The target is a bacterial nitrogen regulatory protein of the P-II family.

Target sequence: MKRKLLTVITEQALERQLVQCIKAAGAHGYTITEARGEGQRGVRNADFDQGANIRVEVVCEANVAQQISEELHRRYFRDFAMVLYLSDVEVLRPEKF

Starting binder sequence: MKRKRKTLVMPVGPGPEKEVIIYIGSPKKQFSLEELIEIIREALEASPPGDPEIRIVAENISEEDLLEIAREFSDPELATISEEEIN

Computed backbone of the complex, before any changes:
């Protein structure tokens, strides 16, 4: 069974919406890592840092990953800084993902 | 005015065995070439080892920048760039 790692790097303001989209697509879980600059959390004036405020990682089936990526692209790429990438992964316990 | 989205597809190595797809969206910001290279490098470091085919789907990026990306990670003669209208 082939799995994907979906990684989303975007503004912290989208965290709730990302989690809702991930859950609605049927993913079993996710990990969120905050990006921190010195003396702050979240958005600041530096162009690249402003676009990389949280990192969300999801391991899921390919169809779930595709559904999430299409929804995020449709809904948020127009108005928010977002980087999203999909990579192939091998999963030792696929029933959990 | 309609927005345009470009897709760059480039192989890394002979006969790639996996795919890395990178979507870059920032209508408020045009990324510099250096920023784009760093984003792509980070995505590749997060992937398992192996030779990927890289697909970059992006708005607000010039064809010239996409060709420079293909030169950095692959061979621009093996890369393809396509464009579509959205909205």
């Amino acid at each position: 069974m082939k799995r994907k790692l979906l990684t989303v790097i975007t503004e912290q303001a989208l965290e709730r919406q990302l989690v809702q989209c991930i859950k609605a697509a049927g993913a079993h879980g996710y990990t969120i890592t905050e990006a921190r600059g010195e003396g702050q959390r979240g958005v600041r004036n530096a162009d690249f840092d402003q676009g990389a405020n949280i990192r969300v990682e999801v391991v899921c089936e390919a169809n779930v990953a595709q559904q999430i990526s299409e929804e995020l692209h449709r809904r948020y790429f127009r108005d928010f800084a977002m980087v999203l990438y999909l990579s192939d992964v091998e999963v030792l316990r696929p029933e959990k993902f | 005015m309609k927005r345009k989205r470009k897709t760059l597809v480039m192989p890394v190595g002979p006969g790639p065995e996996k795919e890395v797809i990178i979507y870059i969206g920032s209508p408020k910001k045009q990324f510099s070439l250096e920023e784009l290279i760093e984003i792509i490098r980070e995505a590749l470091e997060a992937s398992p080892p192996g030779d990927p085919e890289i697909r970059i789907v992006a708005e607000n990026i010039s064809e010239e920048d996409l060709l420079e990306i293909a030169r950095e990670f692959s061979d621009p003669e093996l890369a393809t760039i396509s464009e579509e209208e959205i909205n």

Every structure and outcome here is computed, and none has been confirmed by experiment.

Is the E38->A mutant a stronger binder than the starting design, our first incumbent? No, it is predicted to be equivalent. The mutation removes an acidic side chain from the binder's first helix. Neither version settles into a reliable position on the target, so there are no contacts to compare.

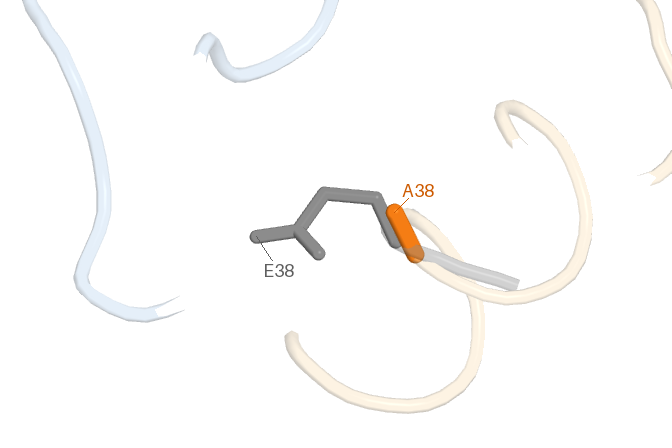
E38->A, with no target residue near enough to draw; close-ups show the old side chain in gray, the new in orange and target residues in blue. Here and below, any dashes link polar atoms that lie close in one sampled model; some don't hold up in repeat predictions, and the text doesn't count them.

Would you rate S47->L as positive, negative or null for predicted affinity? Negative, most likely. A small polar residue in a binder loop becomes larger and hydrophobic. The binder's placement is uncertain before and after, which leaves the decline unexplained.

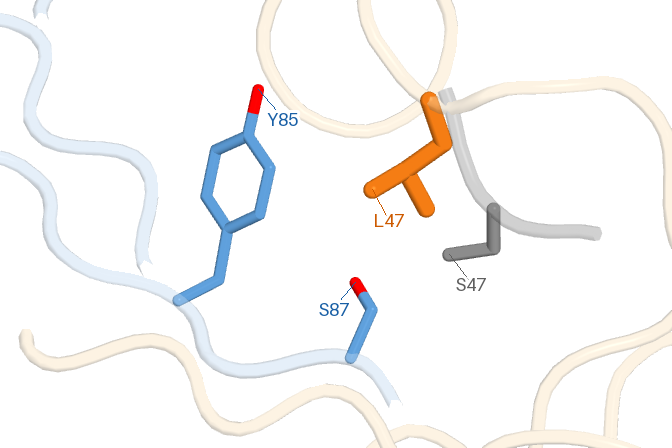
S47->L, shown with target Y85 and S87.

True or false: does E42->D strengthen binding? False; predicted binding is essentially unchanged. This first-helix residue keeps its charge but loses a carbon of reach. Where the glutamate had no dependable placement, the aspartate grazes target R55 and Y85, apparently too lightly to matter.

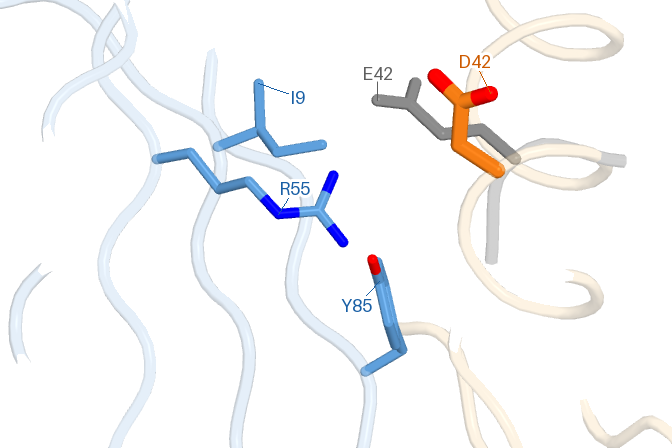
E42->D, shown with target I9, R55 and Y85.

Does the A46->L mutant bind more strongly than the incumbent? No, the two are modelled as equivalent. Leucine adds hydrophobic bulk to the first helix, but the binder still finds no definite seat on the target. The starting design remains the incumbent.

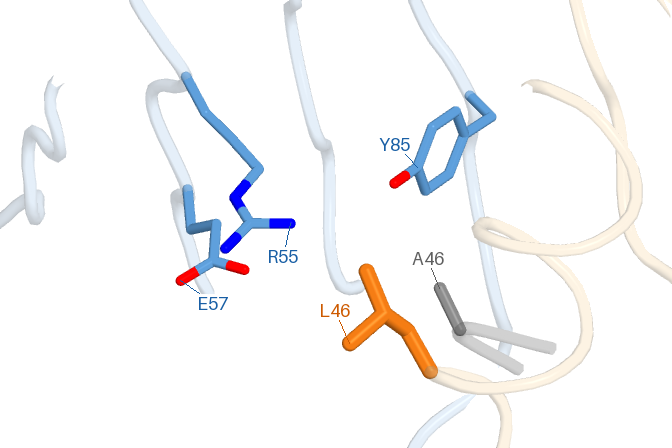
A46->L, shown with target R55, E57 and Y85.

Is R3->W + P27->F positive, negative or null for affinity? Positive, the prediction says, and this mutant becomes the incumbent. Neither position had reliable contacts before. Now W3, in the binder's first strand, rests against target R78, and F27, in a loop, brushes target A81. The aromatic rings offer broad packing surfaces, and losing proline frees the loop's backbone. Either change might help the binder settle, and this mutant cannot separate them.

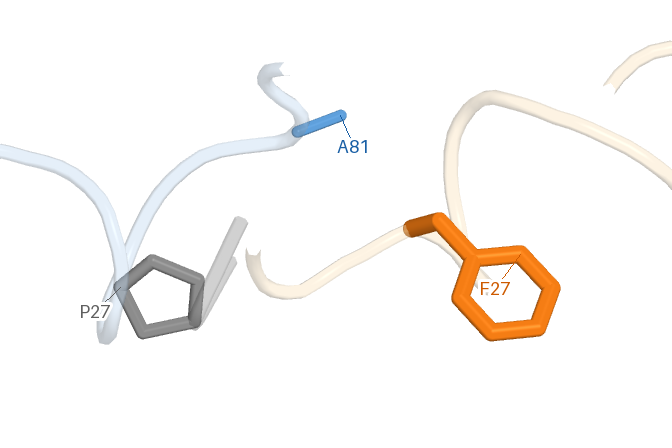
P27->F beside target A81, with the old binder laid onto the new pose.

True or false: does E35->Q + E59->D improve binding? False; computed binding stays about level. In the first helix, the now neutral residue 35 trades packing against target F48 for packing against target G37. In the third strand, the shorter D59 only skims target F77, which E59 lay against. The incumbent seems to depend little on these particular contacts.

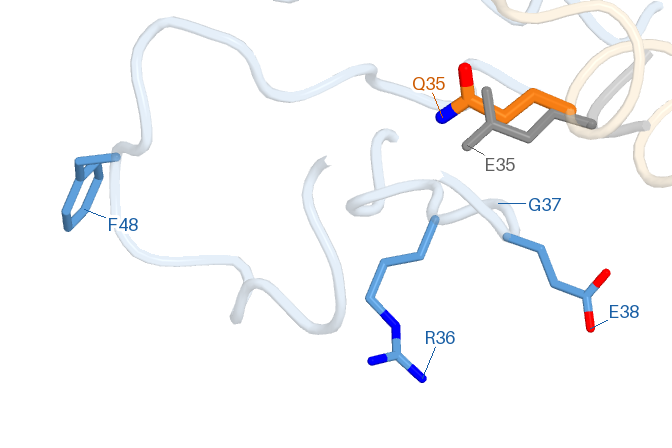
E35->Q, shown with target R36, G37, E38 and F48.

Is the K29->E + F31->I mutant a stronger binder than the incumbent? No, it is predicted to be weaker. In this binder loop, K29 lightly touched target D79, while F31 packed against target I9, N53 and A81. With both replaced, the binder no longer docks convincingly. Putting an acid near D79 could be unfavorable, as could exchanging a flat ring for a smaller branched side chain, but the blame cannot be divided.

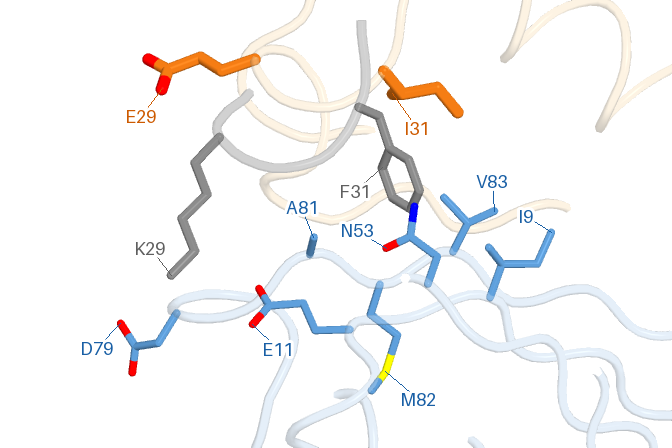
K29->E + F31->I, shown with target residues including I9, N53, D79 and A81.

How would you rate G25->N for affinity: positive, negative or null? Positive, with a large predicted gain, and the mutant takes over as incumbent. Binder G25, in the second strand, made a backbone-to-backbone hydrogen bond with target M82. Asparagine keeps that bond, packs against target F77, and hydrogen-bonds to the backbones of target F77 and R78.

Binder S26 gives up its own bonds to those two residues, while binder I22 gains packing on target Y85 and binder F27 on target D79 and F80. Target F77 and R78 lie at the end of a helix, where backbone carbonyls often lack partners. The asparagine amide plausibly caps them and seats the neighboring strand and loop more snugly.

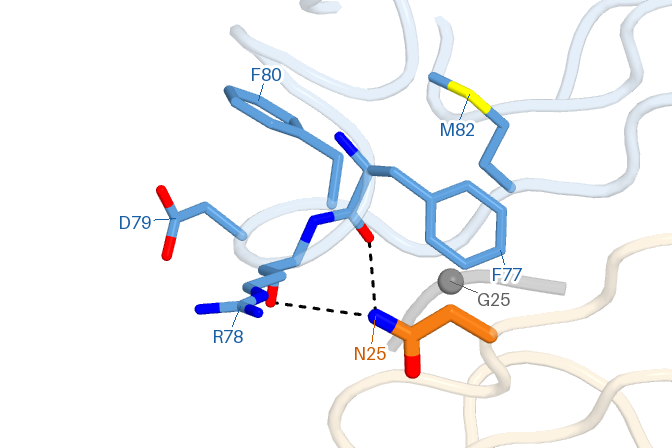
G25->N, shown with target F77, R78, D79, F80 and M82.

True or false: does E59->S strengthen binding? False; the modelled affinity hardly moves. Binder E59 only grazed target F77 and R78, and the short serine has no lasting contact, while binder W3 picks up packing on F77. As with the earlier aspartate, position 59 looks peripheral.

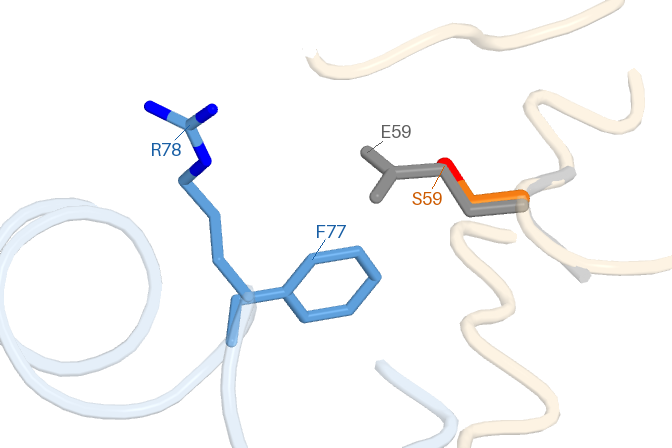
E59->S, shown with target F77 and R78.

Does Y23->R + F27->Y make a stronger binder than the incumbent? No, a far weaker one is predicted. Binder Y23, in the second strand, packed against target H73 and F77. Arginine keeps the backbone hydrogen bond to target L84 and packs on F77 and L84, but loses H73. In the loop, Y27 lies against target R78 instead of D79, F80 and A81, and binder N25 loses its bond to the R78 backbone. A flexible, charged side chain may suit the aromatic patch poorly, or the added hydroxyl may displace ring 27; both could contribute.

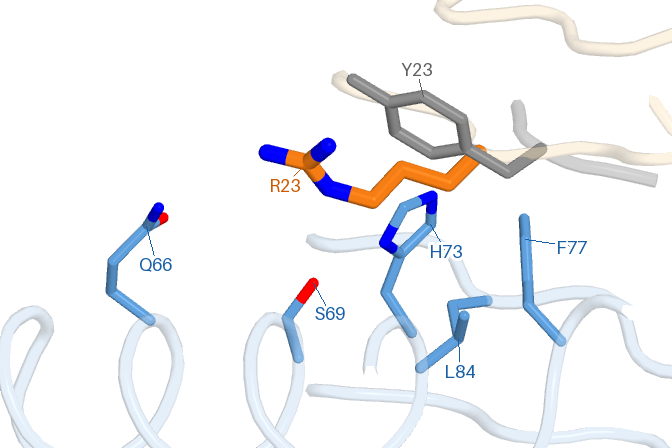
Y23->R, shown with target residues including H73, F77 and L84.

Would you call I24->A positive, negative or null for affinity? Negative, most likely, and by a wide margin. Binder I24 packed against target V83 from the second strand, whereas alanine merely brushes target F77, M82 and V83. Binder E59 gains packing on F77, but N25 again loses its bond to the R78 backbone. Isoleucine both favors strand structure and fills hydrophobic space, so trimming it probably loosens this whole stretch.

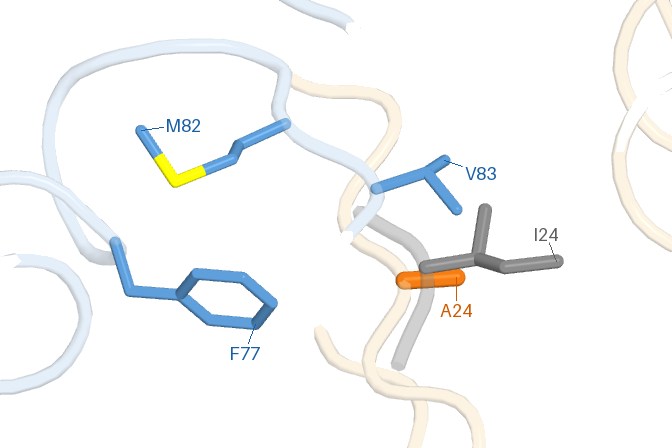
I24->A, shown with target F77, M82 and V83.

True or false: does I21->K + F31->M improve binding? False; predicted binding gets much weaker. Binder I21, in the second strand, had only glancing contact with target L84 and Y85, while F31 nestled among target I9, A81, M82 and V83. The mutant has no trustworthy docked position. Flexible methionine may be a poor stand-in for the ring, though a charged lysine could also unsettle the strand.

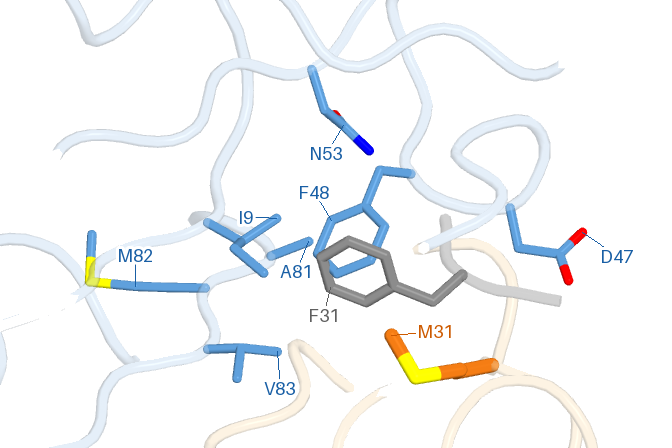
F31->M, shown with target residues including I9, A81, M82 and V83.

Is the E34->N mutant a stronger binder than the incumbent? No, it is computed to be equivalent. Binder E34, in the first helix, just reached target Q40, and the shorter, neutral asparagine makes no persistent contact. A salt bridge appears elsewhere, between binder K18 and target D88, without a net benefit.

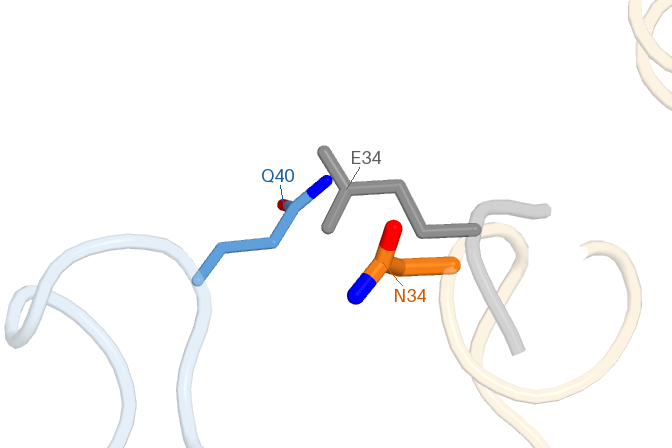
E34->N, shown with target Q40.

Is F27->V + Q30->G positive, negative or null for predicted affinity? Null, most likely. Valine keeps only target F80 of the three residues that F27 packed against. Binder Q30 hydrogen-bonded to target N53 and the G51 backbone and packed on A81; glycine retains just a light touch on A81. Binder F31 also loses target I9. However, binder K28 gains a salt bridge with target E11 and a hydrogen bond to the target D79 backbone, which may offset the losses. The incumbent stays.

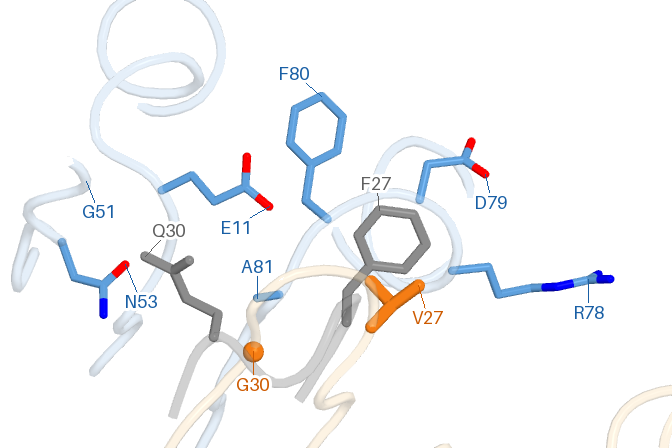
F27->V + Q30->G, shown with target residues including G51, N53, F80 and A81.

True or false: does E34->M strengthen binding? False; expected binding is essentially unchanged. Like asparagine, methionine gives up the faint contact with target Q40 and finds no regular partner. Acidic, neutral polar and hydrophobic side chains fare alike here, suggesting that binder position 34 contributes little.

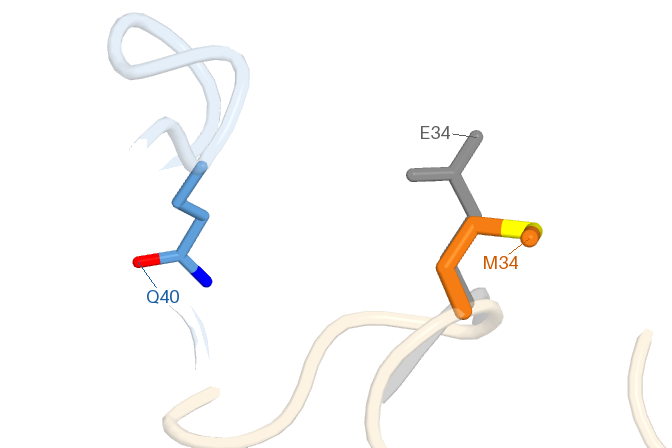
E34->M, shown with target Q40.

Does the W3->R mutant bind more strongly than the incumbent? Yes, it is predicted to be stronger, and it becomes the new incumbent. The restored arginine packs against target R78, as tryptophan did, but also brings two positive charges together. Arginines can stack despite their charge, yet these contacts do not explain the gain. Tryptophan is dispensable in this background, which hints that P27->F was the useful half of their earlier pairing.

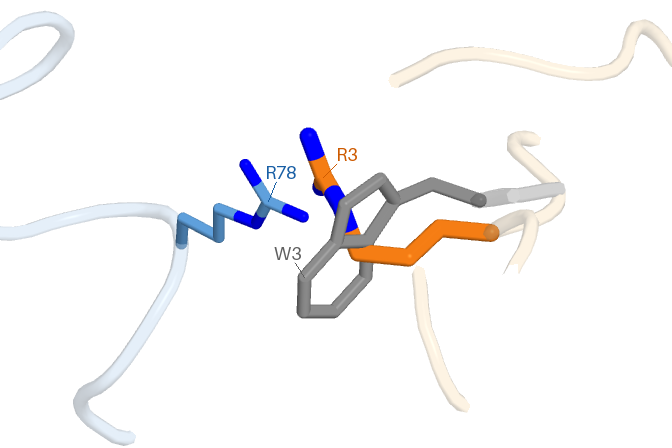
W3->R, shown with target R78.

Would you rate F31->Y as positive, negative or null for affinity? Negative, with a large predicted loss. Binder F31 packed against target I9, A81, M82 and V83, but tyrosine only grazes V83, and the binder shifts. Binder F27 loses target D79, F80 and A81. There are gains: binder I21 forms a backbone hydrogen bond with target L86, and binder K28 forms a salt bridge with target E11 and packs on F80. These do not compensate. Since only a hydroxyl is added, the site probably has neither room nor a polar partner for it.

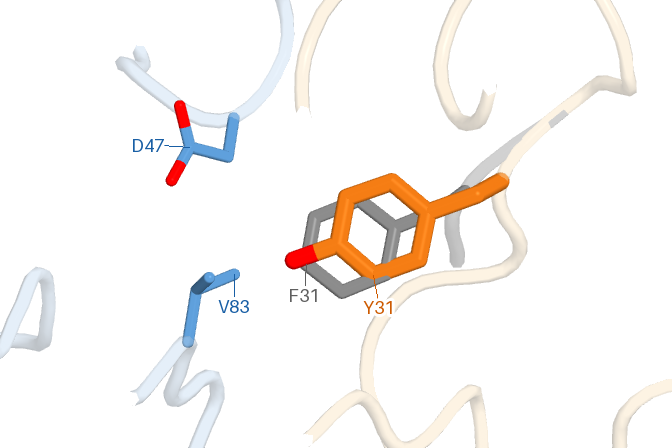
F31->Y beside target D47 and V83, with the old binder laid onto the new pose.

The best design overall carries just G25->N + P27->F, position 3 having returned to arginine. It is predicted to bind far better than the start, with a confidently modelled interface.

Final binder sequence: MKRKRKTLVMPVGPGPEKEVIIYINSFKKQFSLEELIEIIREALEASPPGDPEIRIVAENISEEDLLEIAREFSDPELATISEEEIN

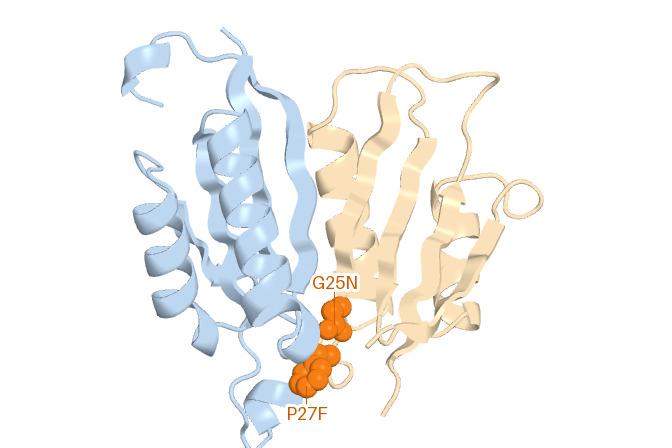
The final complex, with the target in pale blue, the binder in pale orange and side chains that differ from the start as orange spheres.

For this target, the predictions favor a binder strand that pairs with the target's own, through backbone bonds from binder 23 to target L84 and binder 25 to target M82. They favor asparagine at 25 to bond with the backbone of target F77 and R78, a substantial hydrophobic side chain such as isoleucine at 24 against target V83, and phenylalanine at 31 against target I9, A81, M82 and V83. Tyrosine at 23, covering target H73 and F77, also looks worth keeping, though it was never changed alone.

Around this core, binder I22 and A43 pack on target Y85, binder I39 packs on target I9 and V83, and binder K18 and E42 form salt bridges with target D88 and R55, respectively. Arginine is preferred to tryptophan at 3, positions 34 and 59 appear tolerant, and 27 and 30 can shrink together at little predicted cost. The predictions argue against trimming I24 to alanine or replacing F31, even with tyrosine, and they counsel caution with charged side chains at 21 and 23.